Engineer: The target is a bacterial DUF5071 domain-containing protein, with this sequence: MRNKSIILPKDKFDLEICKNLQNLSDELFLEVTSELLTWLQDGNWPIFPEIIKLFIAKQDIAMDEISKVFNTNNVIWQYWILSELYPRLTAKNKMLINKQLEKFFNKLSLKEEKDEDDMNVIELLPFILNKKI

The starting minibinder has 79 residues: FLENLSPFGRVVYRQIEMRPRDRPEEMPERARKIMRMLERGEGSDEEIYREVRKLVAESDDPLRFRAAAFEAILERARQ

This is the structural model for those sequences.
């Protein structure tokens, strides 16, 4: 059961709520990490910048939840995390997830029927992981 | 035309294209320039890279054209 005083955004336009979330303690942030992470599913959402800013600031305690995104089937969510969050992770935090991302890349690359969203991630990952093209 | 782009050009095009989905009318003129160059097959990867660096330097919208992340991607591609 989370702390009742934590007020979360209800839709993609709740900017003031997201600005207030910047004041969360680490302990309170951990109670709502997974719920907040879902707001990174589309980089064009008005609240995305505030939520990404929060995850950049709290990255040291968020890596376990971030890594779980790559166990989902939501390639658009995965794209935005790779495009907007991963480059702003510290070298330490990148090292925590890099092996998982390499496995993820290989699995996605071997998928028999790939759509355009799959290809966006497949084409981005070599640049993100500093692999030679 | 996408299949005619280099791997670098395709990534640049898609990152610019995906960013303005909710607000397409707010796309910066330089972003439109870069997309036109790519669509027309104009410019080397190096020239496109320079234009993206200018776009990043001009942007104050962290959603649309993130300076550090986009520069990191492009710096890697130049190697």
């Amino acid at each position: 059961m989370r702390n009742k005083s934590i007020i979360l955004p209800k839709d993609k336009f709740d900017l003031e709520i997201c600005k207030n979330l910047q004041n969360l303690s680490d302990e309170l942030f951990l109670e709502v990490t997974s719920e907040l992470l879902t707001w990174l599913q589309d980089g064009n959402w008005p609240i995305f910048p505030e939520i990404i800013k929060l995850f950049i600031a709290k990255q040291d305690i968020a890596m376990d939840e971030i890594s779980k995104v790559f166990n989902t089937n939501n390639v658009i969510w995965q794209y935005w995390i790779l495009s907007e969050l991963y480059p702003r992770l510290t070298a330490k935090n990148k090292m925590l997830i890099n092996k998982q991302l390499e496995k993820f890349f290989n699995k996605l690359s071997l998928k028999e029927e790939k759509d355009e969203d799959d290809m966006n991630v497949i084409e981005l990952l070599p640049f993100i992981l500093n692999k030679k093209i | 035309f996408l299949e005619n782009l280099s791997p670098f050009g395709r990534v640049v095009y898609r990152q610019i294209e995906m960013r303005p989905r909710d607000r397409p009318e707010e796309m910066p003129e330089r972003a439109r320039k870069i997309m036109r160059m790519l669509e027309r097959g104009e410019g080397s990867d190096e020239e496109i890279y320079r234009e993206v660096r200018k776009l990043v330097a001009e942007s104050d919208d962290p959603l649309r054209f993130r300076a550090a992340a986009f520069e990191a991607i492009l710096e890697r591609a130049r190697q």

What is the site like?

Analyst: It is mostly helical, mixing acidic target residues such as E84 and E123 with hydrophobic ones such as I52, W80 and F127. All structures and binding outcomes here come from computation, not experiment.

Engineer: The start has no reliable placement on the target, so its contacts are unknown. What do the binder swaps F8→I in helix 1 and R66→D and R76→Q in helix 4 do?

Analyst: That design ranks lower. It also lacks a reliable placement, so contacts cannot explain why. The start remains the incumbent, the best design so far.

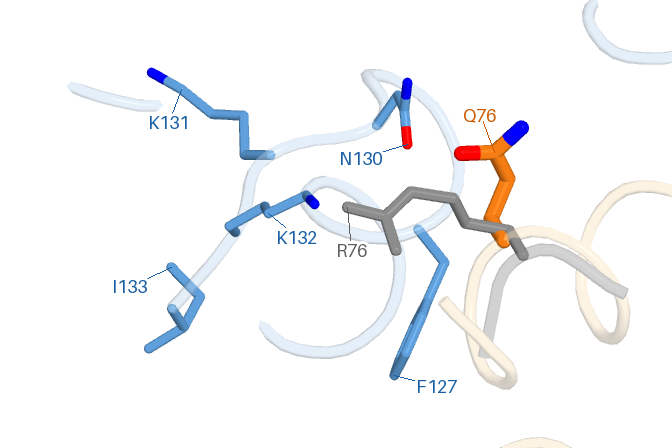
R76→Q near target F127, N130 and I133, with the old side chain gray, the new one orange and target residues blue. In every panel, a dashed line is a polar contact in that particular model; the text goes by what most predictions agree on, which may be fewer bonds.

Engineer: What about V12→I in helix 1, with A67→F and E71→A in helix 4?

Analyst: It ranks higher and becomes the incumbent. A defined pose appears, with F67 grazing target E84 and R88, while I12 and A71 make no lasting contact. Removing a negative charge may suit this acidic site, but no swap is isolated.

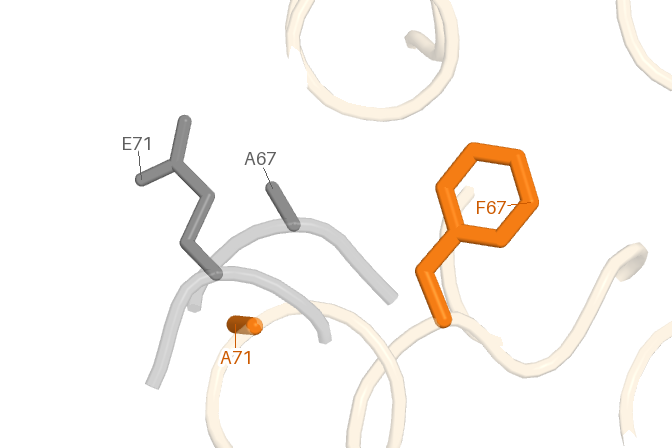
A67→F and E71→A, with the old binder laid onto the new pose.

Engineer: Take R10→L, R14→K and L63→M. In helix 1, R10 forms a salt bridge with target E123, and R14 with target E116 and E123. In helix 4, L63 rests on target R88.

Analyst: The design is predicted to bind far worse, with no dependable pose. Disturbing those salt bridges is a plausible cause, though L63→M may contribute.

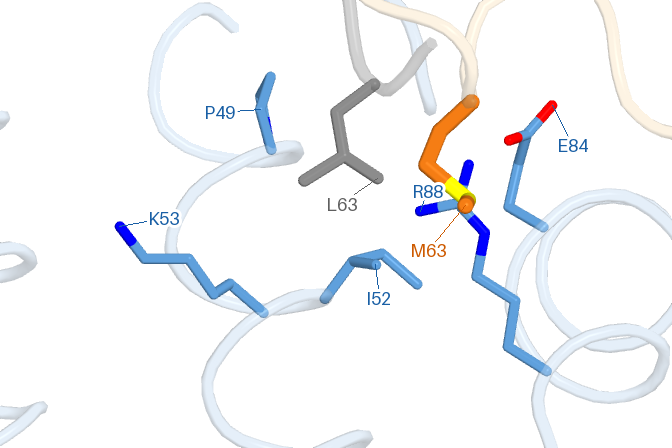
L63→M overlaid on the earlier pose, near target I52, E84 and R88.

Engineer: And F8→L alone? That helix 1 ring lies against target F127.

Analyst: The modelled interface deteriorates sharply, and the placement becomes uncertain. Leucine is still hydrophobic, so the broad, flat aromatic ring probably matters here.

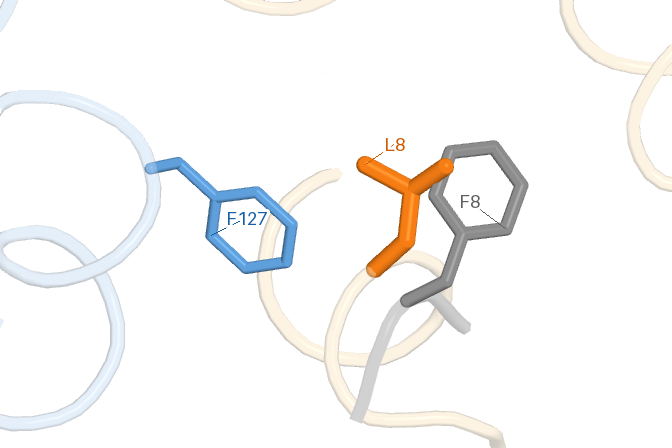
F8→L beside target F127.

Engineer: How does I48→L fare? It sits in helix 3, without consistent target contact.

Analyst: It ranks higher and is carried forward. L48 makes no consistent contact either, so the contacts leave the gain unexplained.

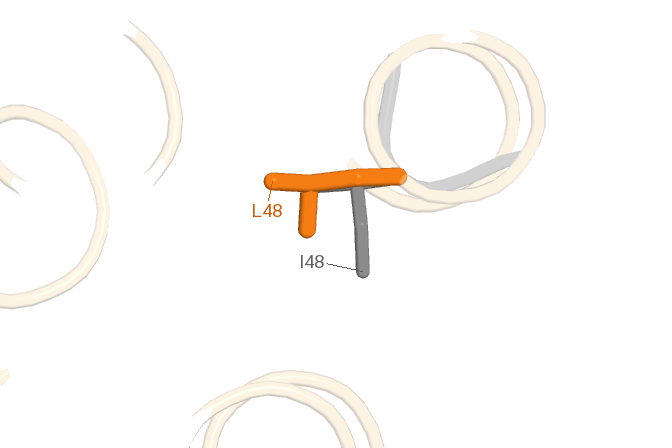
I48→L, with no target residue close enough to draw.

Engineer: Next come M18→L, L63→Y and F67→Y. M18 in helix 1 nestles against target Y79, W80 and N120. L63 now meets target I52, and F67 has no steady partner.

Analyst: This ranks far lower, without a credible pose. Branched leucine may fit the target's aromatic residues less well than flexible methionine, but either tyrosine could share the blame.

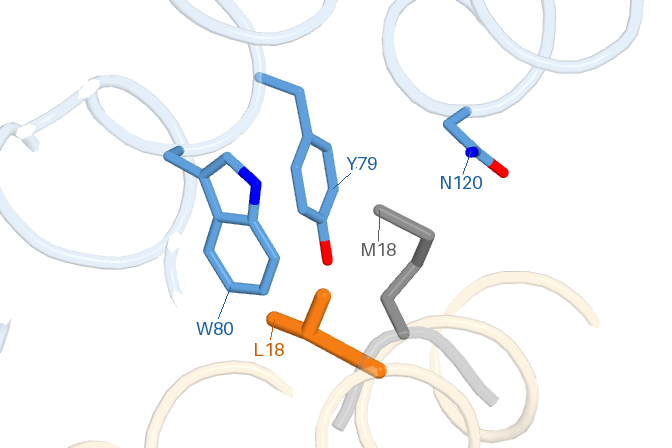
M18→L overlaid on the earlier pose, near target Y79, W80 and N120.

Engineer: What of Q15→G, P20→F and R78→M? In helix 1, Q15 hydrogen-bonds to target Y79 and S83, and P20 rests on target N44. R78 in helix 4 has no regular contact.

Analyst: The modelled interface improves greatly, making this the incumbent. G15 only brushes target Y79, F20 grazes target N44, and M78 has no regular partner. The pose shifts, however. Binder M18 gains a backbone hydrogen bond to target N44, and binder R21 a salt bridge with target D117, although binder D22 approaches the like-charged target D42. Binder L63, A68 and A69 lose contacts with target I52, E84 and S83, respectively. The gain may come from this reseating more than from the new side chains' own contacts.

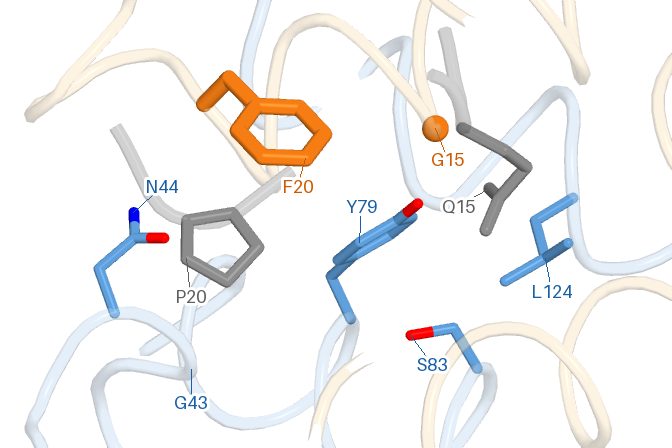
Q15→G and P20→F near target N44, Y79 and S83.

Engineer: Consider R10→K, R14→Y and D22→S. Both arginines pair with target E123, and R14 also engages target E116, M119 and N120. D22 is the loop residue near target D42.

Analyst: Predicted binding is far worse, and no clear pose remains. Any relief of repulsion at position 22 seems outweighed by changing the arginines: tyrosine has no positive charge, and lysine offers fewer hydrogen bonds.

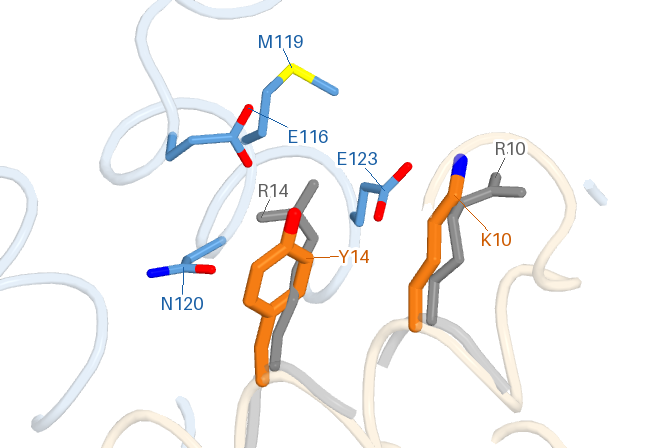
R14→Y and R10→K overlaid on the earlier pose, near target E116, N120 and E123.

Engineer: What does R66→Y do alone? The arginine hydrogen-bonds to the backbone of target G43, lies against target F48 and P49, and forms a salt bridge with target E84.

Analyst: The design ranks far lower and has no trustworthy placement. A rigid, neutral ring probably cannot replace arginine's combination of reach and charge.

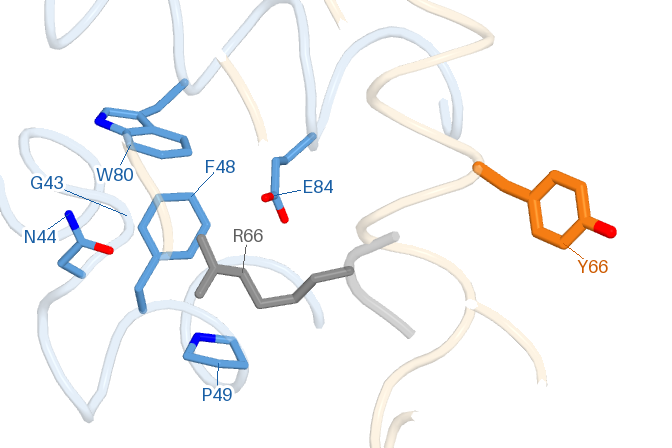
R66→Y overlaid on the earlier pose, near target G43, F48, P49 and E84.

Engineer: How about R21→N, A68→N and F70→V? Loop residue R21 pairs with target D117, while A68 and F70 in helix 4 skim target R88 and S83, respectively.

Analyst: The modelled interface deteriorates severely, leaving the pose unresolved. Losing the salt bridge may matter, as may placing weaker helix formers in helix 4.

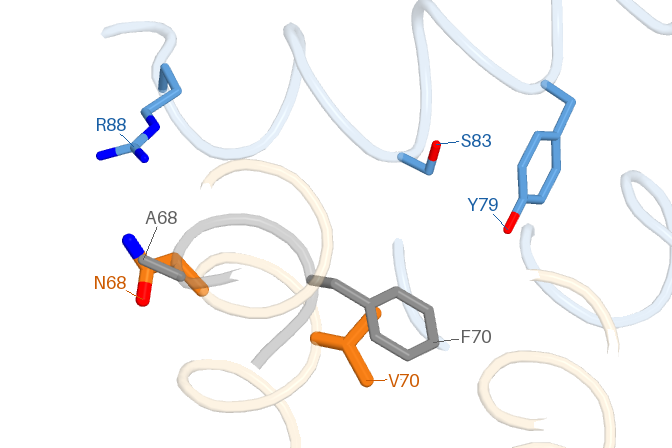
F70→V and A68→N overlaid on the earlier pose, near target Y79, S83 and R88.

Engineer: And R66→Q, replacing the arginine that spans target G43, F48, P49 and E84?

Analyst: It is predicted to bind far worse. Glutamine keeps the hydrogen bond to target G43 and still touches E84, but loses the salt bridge and the packing against G43, F48 and P49. The hydrogen bond alone appears insufficient.

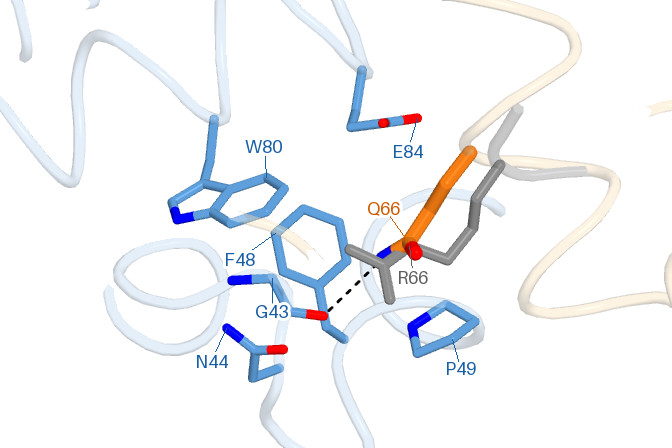
R66→Q among target G43, F48, P49 and E84.

Engineer: What happens with A77→G? This helix 4 alanine sits against target F127.

Analyst: The ranking is essentially unchanged, and the incumbent stays. Glycine only grazes target F127, while binder R76 gains a hydrogen bond to the backbone of target I128, perhaps offsetting the lost methyl group.

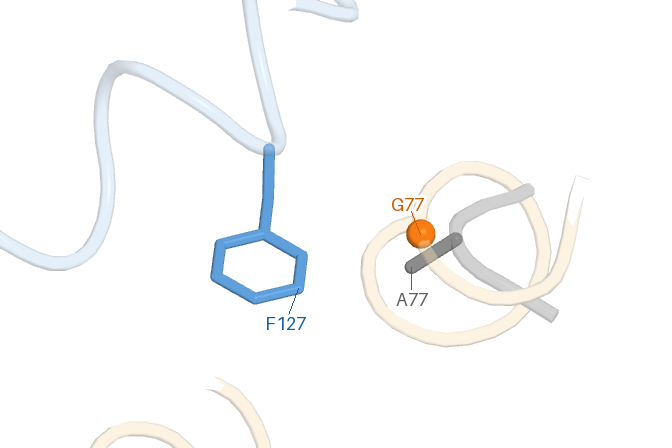
A77→G beside target F127.

Engineer: Now P7→A, F20→I and F65→V. P7 in helix 1 meets target F127 and I133, and F20 brushes target N44. F65 in helix 4 lies against target I52, K53, I56 and R88.

Analyst: This ranks far lower, with no reliable pose. Valine is probably too short to cover that patch, although the other swaps cloud the attribution.

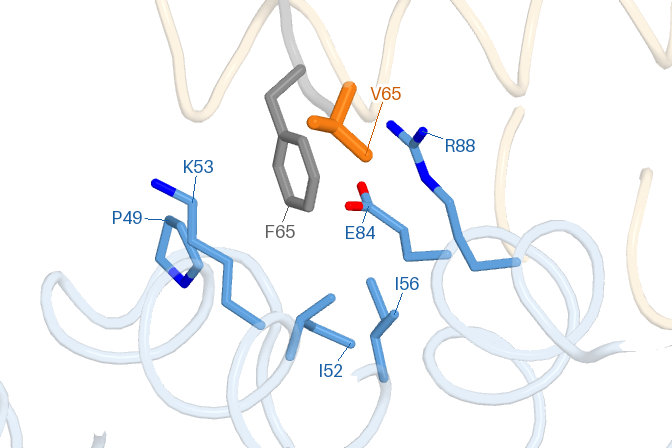
F65→V overlaid on the earlier pose, near target I52, K53, I56 and R88.

Engineer: What about G15→E, L48→I and R66→M? G15 skims target Y79, L48 has no steady contact, and R66 pairs with target E84.

Analyst: Predicted binding is much worse, and the placement is unclear. The design removes a positive charge and adds a negative one near an acidic surface, while undoing the favorable I48→L. Each could contribute.

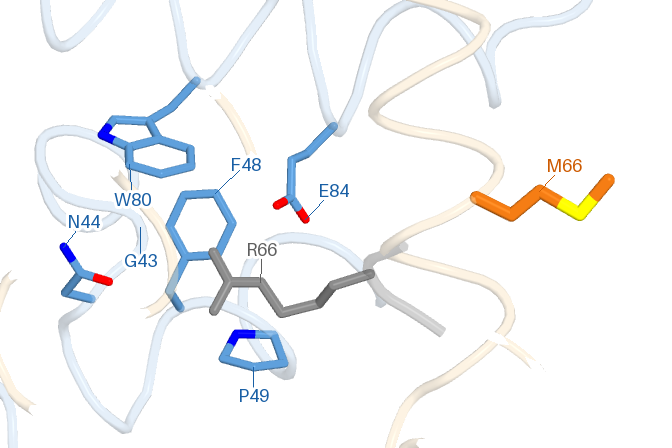
R66→M overlaid on the earlier pose, near target G43, F48 and E84.

Engineer: Suppose the swaps are G15→R, R66→F and A71→E. G15 and R66 start with those same contacts, and A71 has no lasting partner.

Analyst: The design ranks far lower. R15 forms a salt bridge with target E84, F66 rests on target F48, P49 and E84, and E71 stays unengaged. Binder R19 and R76 gain hydrogen bonds to the backbones of target G43 and I128, respectively. These gains apparently cannot replace R66's polar contacts, though the added acid may also hurt.

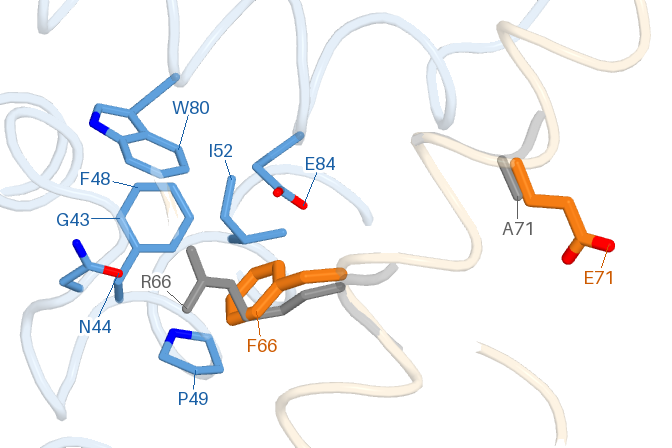
R66→F and A71→E, with target G43, F48, P49 and E84.

Engineer: And V11→K, F20→W and F65→I? V11 in helix 1 tucks against target E123, L124 and F127. F20 grazes target N44, and F65 covers the patch around target I52.

Analyst: The modelled interface deteriorates greatly, with no convincing pose. Lysine may suit valine's largely nonpolar niche poorly, and isoleucine lacks phenylalanine's breadth, but the effects cannot be separated.

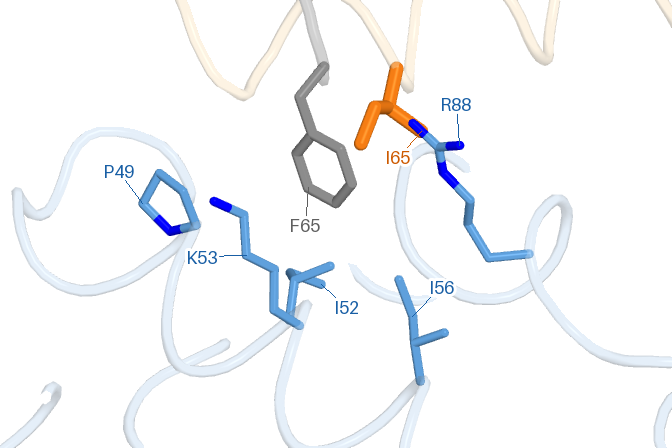
F65→I overlaid on the earlier pose, near target I52, K53, I56 and R88.

Engineer: How do R14→E, M18→T and R66→H fare? R14 pairs with target E116 and E123, M18 lies on target Y79 and W80, and R66 pairs with target E84.

Analyst: They rank far lower together, and the pose is uncertain. Glutamate probably repels the target's acids, while threonine and histidine lack the reach of the residues they replace.

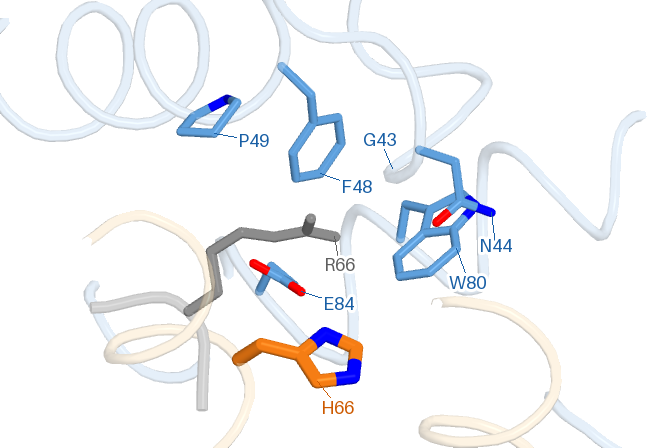
R66→H overlaid on the earlier pose, near target G43, F48 and E84.

Engineer: What about V11→I, M18→Q and R19→L? V11 touches target E123, L124 and F127, and M18 target N44, Y79, W80 and N120. R19, also in helix 1, hydrogen-bonds to target Y79 and S83, rests on W80 and pairs with E84.

Analyst: The design is predicted to bind far worse. I11 keeps valine's contacts, and Q18 adds a hydrogen bond to target Y79 but loses N120. L19 merely brushes target N44. Binder R14 loses its packing against target M119 and N120, and binder R21 its bridge to target D117. Losing R19's network is a likely cause, though it is not isolated.

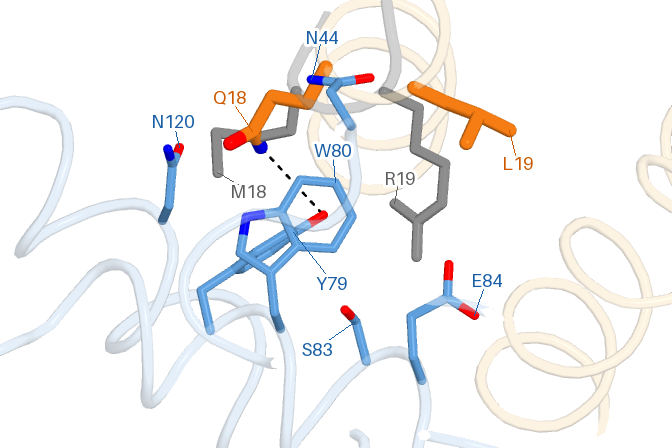
M18→Q and R19→L near target Y79, W80, S83 and E84.

Engineer: Which design is best overall?

Analyst: The incumbent carrying V12→I, Q15→G, P20→F, I48→L, A67→F, E71→A and R78→M. It ranks far higher than the start and has a confidently predicted interface. Its sequence is: FLENLSPFGRVIYRGIEMRFRDRPEEMPERARKIMRMLERGEGSDEELYREVRKLVAESDDPLRFRFAAFAAILERAMQ

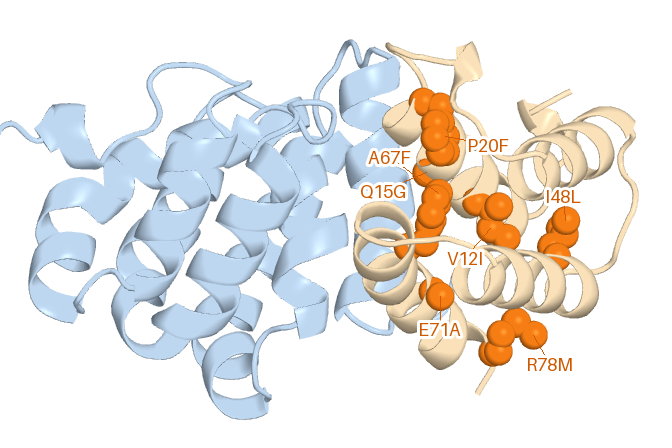
The whole final complex, with the target pale blue, the binder pale orange and side chains that differ from the start as orange spheres.

Engineer: What does this target want from a binder?

Analyst: The predictions favor arginines facing its acids: binder R10 and R14 at the target's E116 and E123 patch, R21 at target D117, and R19 and R66 at target E84. They also favor aromatic rings at binder F8 and F65, flexible M18 against target Y79 and W80, and nonpolar P7, V11 and I73 around target F127. Single swaps support R66 and F8 most directly; the rest is inferred from contacts or combined swaps. Binder position 77 tolerates glycine. The predictions argue against neutralizing or reversing those arginines, or trading those rings for smaller aliphatic side chains.